The target was a bacterial protein containing a PadR transcription regulator N-terminal domain.

Target sequence: MGKNDHLGEFEQLALLAVLRLGERAYGAAIQEELDRTAGRSSAISSIYITLTRLEAKGLVRSSLGTPPGSDEAGAEETRSRAGKPRRYFAIEPEGIEALKASRETLLSMWDGVEHELETV

Starting minibinder, 89 residues: HFSEIEELIERILELIEKLKKLIKEYRKARKEIGPDNKEINAKLDELAEMLITLTGFYMALEDYYGDDIDDDDLDDMKSFVKKIADALD

This is the structural model for those sequences.
């Protein structure tokens, strides 16, 4: 019912990881992307909890076995090594808008103060 | 072979169904009593958070099949599932 209009830091990073991975955005890939690009060593359960919360907010969508919006011809590797379908995530337009809003807010706060960081 | 992962998944699914029933009951109570009851709204928020957590655990366990899950993460899931089960008694 109530609305939380801002993204937490980890939610932003998770959304960005989904966006960067495109059609390959499943939990283990998202975990690896966060570790590789943001230095975030995250438990897989935390990633899935965050993705579930983002989906409940309408910012991502998920599907089993076929990446949302993917070309079906390129979906051959949609299964785990155990042969079970993987759950894939894709960002919704509302997720893109939430990321843009978060980015614009942060950039606005940087405006006029970047030179202060040059004292070192 | 039974695995501790399959047993945990079964327990999580049982709790998810229990949570869905409780949420339905509290939503019905809110409709009858009114949308401004703070105790009902707080309880629904609590139940929704439990459901999100258990759903996330389920997805993690289904994707990794135990062999790829860190032991500490698995232990934390088990502990959290126990806490949720106790809270729903």
């Amino acid at each position: 019912m109530g609305k939380n209009d801002h993204l937490g830091e980890f939610e932003q990073l998770a959304l960005l990881a989904v966006l960067r991975l495109g059609e390959r955005a499943y939990g283990a890939a998202i975990q690896e992307e966060l570790d590789r690009t943001a230095g975030r060593s995250s438990a897989i359960s935390s990633i899935y909890i965050t993705l579930t919360r983002l989906e409940a907010k309408g910012l991502v969508r998920s599907s089993l076995g076929t990446p949302p919006g993917s070309d079906e011809a390129g979906a051959e590797e949609t299964r785990s090594r155990a042969g079970k379908p993987r759950r894939y995530f894709a960002i919704e337009p509302e997720g893109i808008e939430a990321l843009k809003a978060s980015r614009e807010t942060l950039l606005s706060m940087w405006d006029g103060v970047e030179h202060e960081l040059e004292t070192v | 072979h039974f695995s501790e992962i399959e047993e945990l998944i079964e327990r999580i699914l049982e709790l998810i169904e229990k949570l869905k029933k409780l949420i339905k009951e509290y939503r019905k109570a809110r409709k009858e009593i009114g949308p401004d009851n703070k105790e009902i709204n707080a309880k629904l928020d609590e139940l929704a958070e439990m459901l999100i957590t258990l759903t996330g655990f389920y997805m993690a366990l289904e994707d990794y099949y135990g062999d790829d899950i860190d032991d500490d993460d698995l232990d934390d899931m088990k502990s959290f599932v126990k806490k949720i089960a106790d809270a729903l008694d």

Every structure and every effect on binding here was a computational prediction, not a measurement.

We begin with G56A, in the binder's second helix, which was predicted to be neutral for binding. Glycine had only grazed the target's Y48, I49 and T52. Alanine's methyl group settled against Y48 and I49, while binder A60 lost touch with target I44. There seemed to be room for a methyl but no net reward, so the starting design remained the current lead.

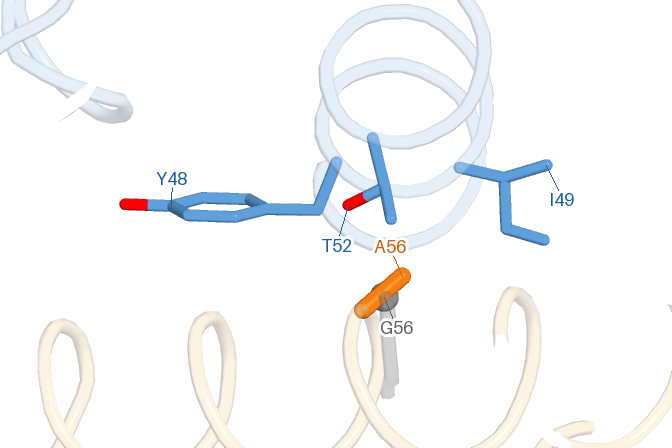
G56A beside target Y48, I49 and T52, with the old side chain in gray, the new one in orange and the target's residues in blue. These views use one predicted model apiece and draw its polar contacts as dashes; the discussion ignores those that don't recur across predictions.

D63S with D73H weakened predicted binding and was dropped. Binder D63, in helix 2, had hydrogen-bonded to target Y48, whereas the shorter serine only leaned on it. In helix 3, D73 had touched target A43 and hydrogen-bonded to both the side chain and backbone of S45, and histidine kept just one of those bonds. The thinner polar network probably mattered, though either change could have been responsible.

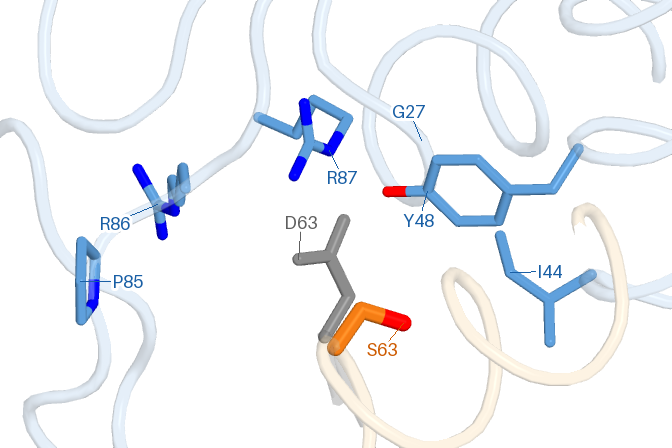
D63S among target G27, I44, Y48, P85, R86 and R87.

In the modelled complex, the variant with G56E and F57A bound far less favorably than the current lead. It had no reliable placement, so its contacts could not be read. Binder F57 had rested on target S45 and I49. Removing that ring while putting a charge beside Y48 and I49 plausibly spoiled a largely nonpolar patch.

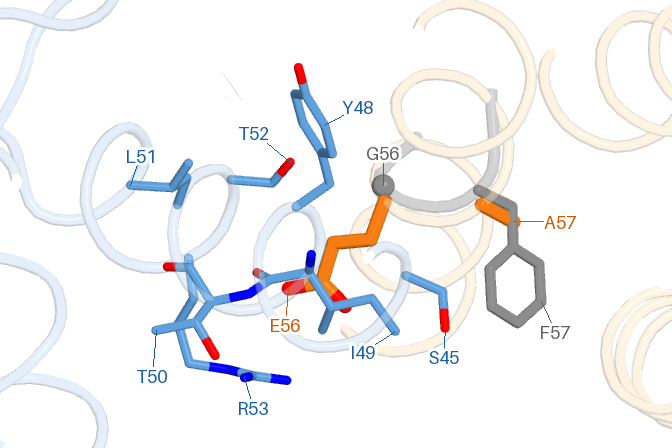
G56E and F57A laid onto the earlier design's pose, with target S45 and Y48 through R53.

E49M with A60Q, both in helix 2, appeared to impair predicted binding severely, and again the docking was uncertain. Binder E49 had formed a salt bridge with target R53, which methionine cannot do. Glutamine put a longer, polar group where alanine had met the target's I44 and Y48. Both were reasonable suspects, and neither was kept.

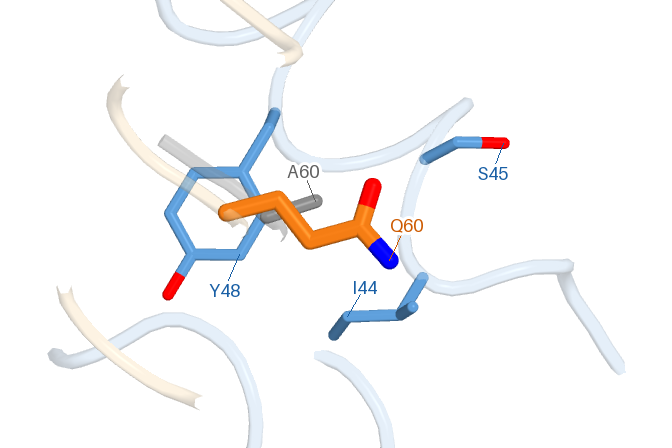
A60Q beside target I44, S45 and Y48.

The sequence containing T53I was predicted to bind about as tightly as the current lead. Threonine and isoleucine alike only brushed target I49 from helix 2. Extra hydrophobic surface presumably had little to bury itself against, and threonine stayed.

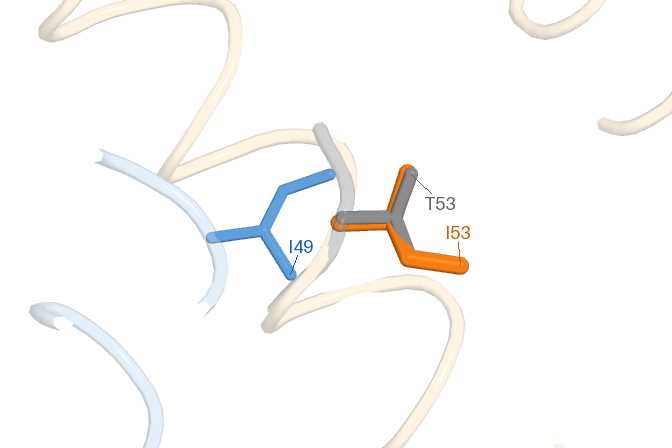
T53I beside target I49.

For Y65E, the computed verdict was stabilizing for binding. Tyrosine, in the loop after the binder's second helix, had hardly reached target S80 and K84. Glutamate lay against S80 and R86 and made a salt bridge with R86. Its neighbor, binder Y64, gave up contacts with target A28, Q31 and I44, yet pairing an acid with this arginine-rich stretch apparently outweighed the loss. This variant became the current lead.

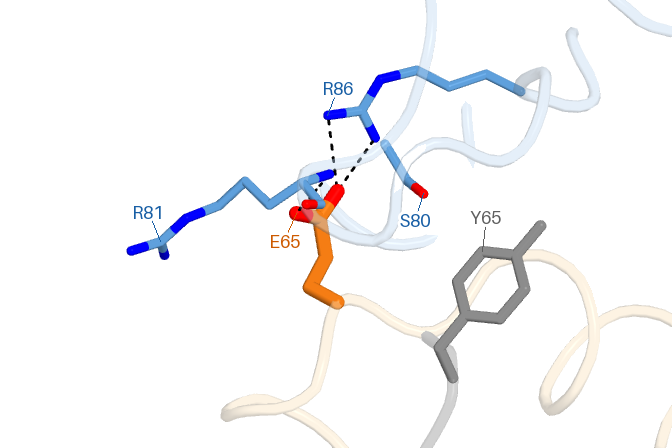
Y65E with target S80, R81 and R86, the old binder laid onto the new pose.

I52M with E62A, both in helix 2, greatly weakened predicted binding and was discarded. Methionine met target T52 and R53 just as isoleucine had, and binder position 62 skimmed target K84 before and after. The contacts did not explain the drop.

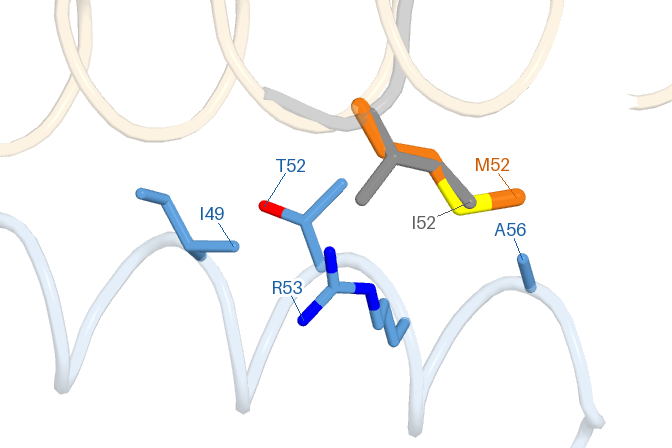
I52M beside target I49, T52, R53 and A56.

In the computed complex, the M77N variant bound about as favorably as the current lead. Methionine in helix 3 had touched target S45, while asparagine found no lasting partner. Elsewhere, binder T53 gained target I49 and binder A60 lost Y48. The methionine contact looked dispensable, but the change was not adopted.

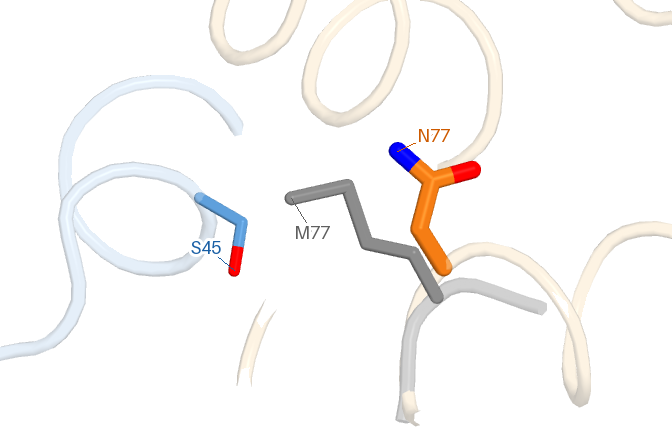
M77N near target S45.

A60Y with M77Y appeared to do great harm to modelled binding and was set aside. Both tyrosines kept the old partners, target I44, S45 and Y48 for position 60 and S45 for position 77. Binder I52 gained target A56, but binder D73 lost both hydrogen bonds to S45. Two large rings may have crowded the area around that serine, although neither was tried alone.

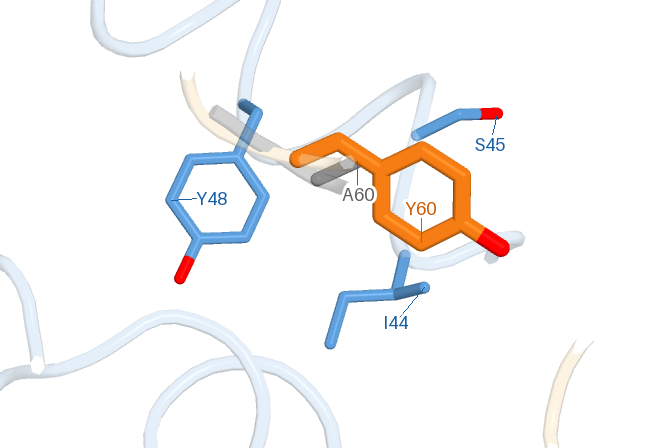
A60Y beside target I44, S45 and Y48.

The sequence containing G56F was predicted to bind far more loosely, and it had no dependable binding position. Here a single change was responsible. Since alanine had been tolerated, the likely reading was that the binder's helix ran too close to target Y48, I49 and T52 to admit a ring. Glycine stayed.

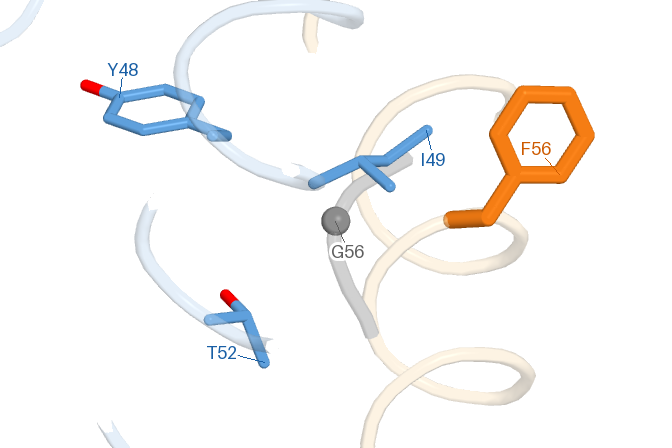
G56F beside target Y48, I49 and T52.

E65D came out neutral for predicted binding. The shorter acid gave up the salt bridge to target R86 and instead lay against R81, with a backbone hydrogen bond. Meanwhile, binder E62 picked up a salt bridge to target R87. This suggested that the basic region could accept acids in more than one arrangement. The current lead kept E65.

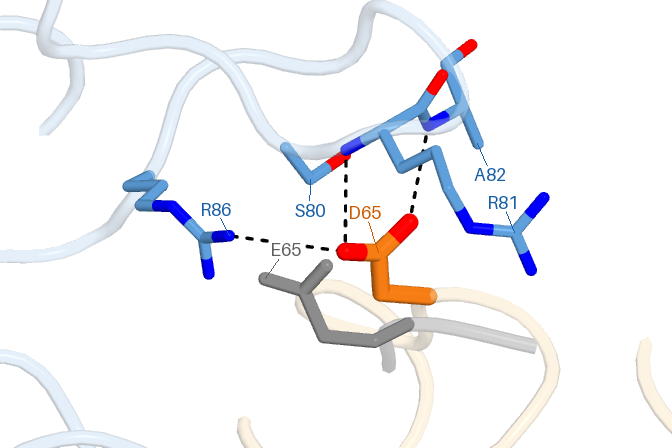
E65D with target S80, R81, A82 and R86.

Y64M left predicted binding essentially unchanged. In the current lead, this loop tyrosine only skirted target S80. Methionine reached target I44, but that nonpolar contact brought no clear benefit, and it was not carried forward.

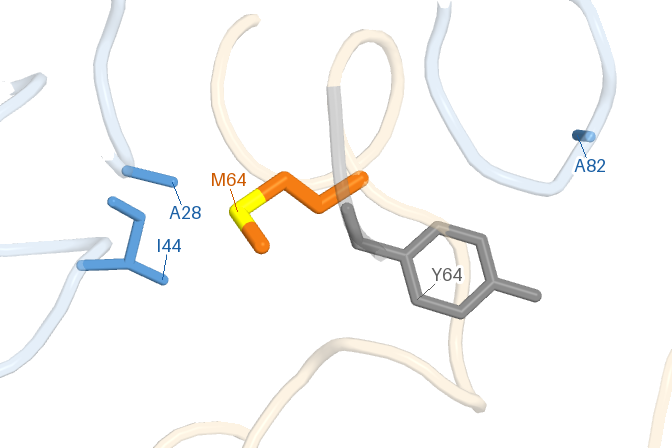
Y64M with target A28, I44 and A82.

In the modelled complex, the variant with M59F and A60L bound more favorably and became the current lead. Phenylalanine kept methionine's partners, target Y48 and R87, and leucine kept alanine's, I44, S45 and Y48. A flat ring and a larger aliphatic group probably filled the space around Y48 better, though the credit could not be divided.

Binder I52 also gained target A56, and binder E62 gained target L64 and a salt bridge to R87. Binder E65 left target S80, and binder D73 lost its hydrogen bonds to S45. Losing those bonds was therefore unlikely, by itself, to explain the earlier result with two tyrosines.

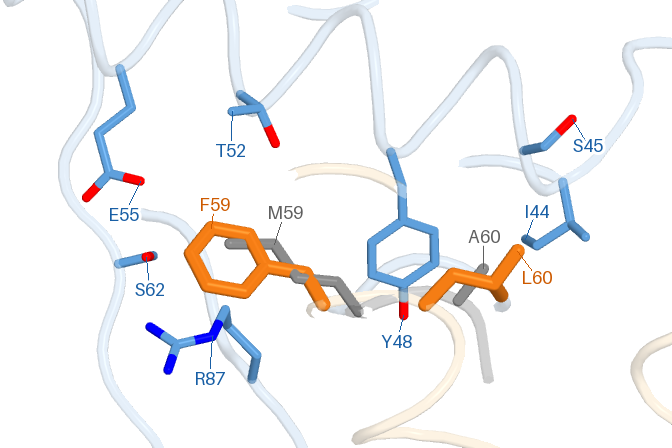
M59F and A60L among target I44, S45, Y48, T52, E55, S62 and R87.

G56A, tried again on this background, appeared to have no real effect on predicted binding. The methyl now sat against all three of the target's Y48, I49 and T52, which glycine only grazed. Once more, added contact brought no advantage, and glycine remained.

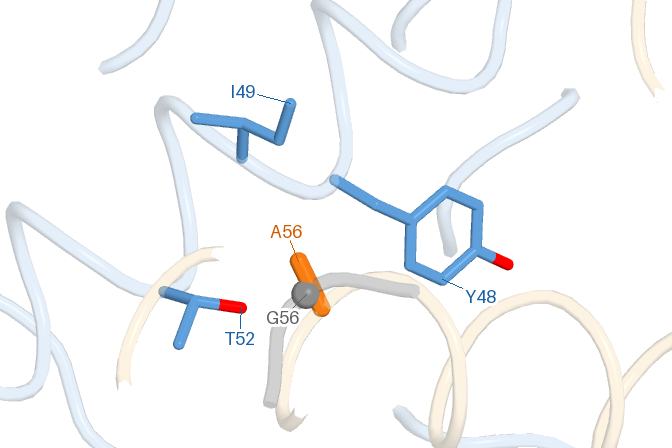
G56A beside target Y48, I49 and T52.

The sequence containing F59L and L60I was predicted to bind far more loosely and was not kept. Leucine at 59 still met target Y48 and R87, but isoleucine at 60 no longer reached I44. Binder I52 lost target A56, and binder E62 lost both L64 and its bridge to R87. Shape seemed to matter beyond hydrophobicity, whether through the missing ring or through isoleucine's branching close to the backbone.

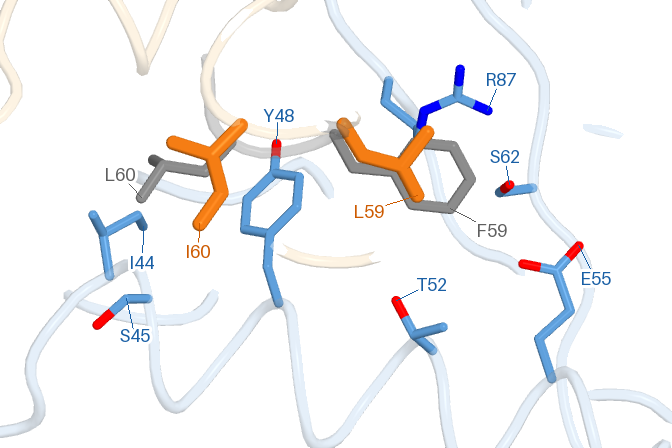
F59L and L60I among target I44, S45, Y48, T52, E55, S62 and R87.

For E49K with I52Y, the computed verdict was destabilizing for binding. Lysine replaced the salt bridge to target R53 with a like charge and held no stable contact. Tyrosine stayed against R53 and made a backbone hydrogen bond to target T52, but lost isoleucine's packing with T52 and A56. New contacts from binder T53 to target I49 and from binder F59 to target T52 did not compensate. Charge reversal, poorer fit or both could have been the cause, and the pair was dropped.

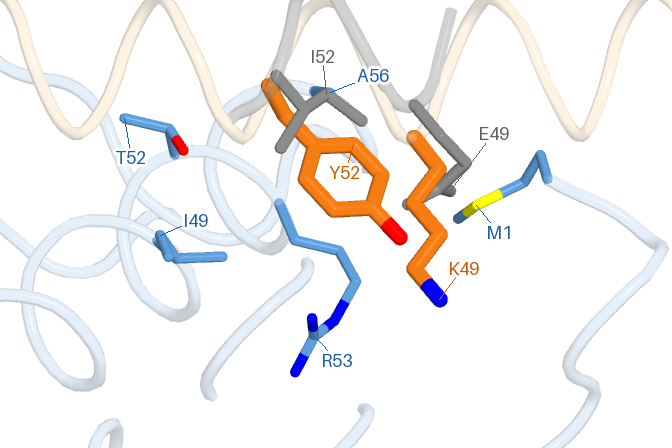
I52Y and E49K with target M1, I49, T52, R53 and A56.

The best design overall carried Y65E, M59F and A60L. It was predicted to bind better than the start, with a confidently modelled interface.

Final sequence: HFSEIEELIERILELIEKLKKLIKEYRKARKEIGPDNKEINAKLDELAEMLITLTGFYFLLEDYEGDDIDDDDLDDMKSFVKKIADALD

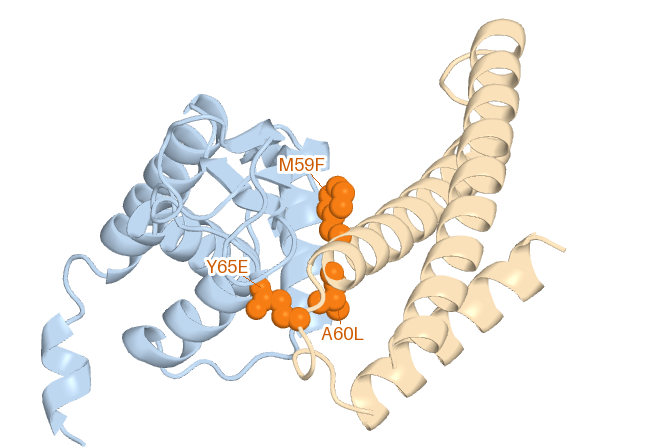
The whole final complex, with the target in pale blue, the binder in pale orange and the side chains that differ from the start as orange spheres.

So what did this target want? The predictions favored a binder whose second helix laid well-fitted nonpolar side chains along the target helix bearing I44 to A56. Binder I52 covered target T52, R53 and A56, with binder T55 also on T52. Binder F57 covered target S45 and I49, and the aromatic F59 and aliphatic L60 flanked target Y48. Position 56 needed to stay small, as glycine or alanine.

Around that core, the predictions favored acids: binder E49 facing target R53, E62 facing R87, and D63 hydrogen-bonding to Y48 and the R87 backbone. An acid also helped at binder position 65, although it was not among the final design's main contacts. Positions 53, 64 and 77 each tolerated a substitution without gain.

The clearest thing to avoid was a bulky side chain at 56. On the weaker evidence of paired changes, the predictions also argued against removing the acids or the rings at 57 and 59, replacing I52, or putting glutamine, tyrosine or isoleucine at 60.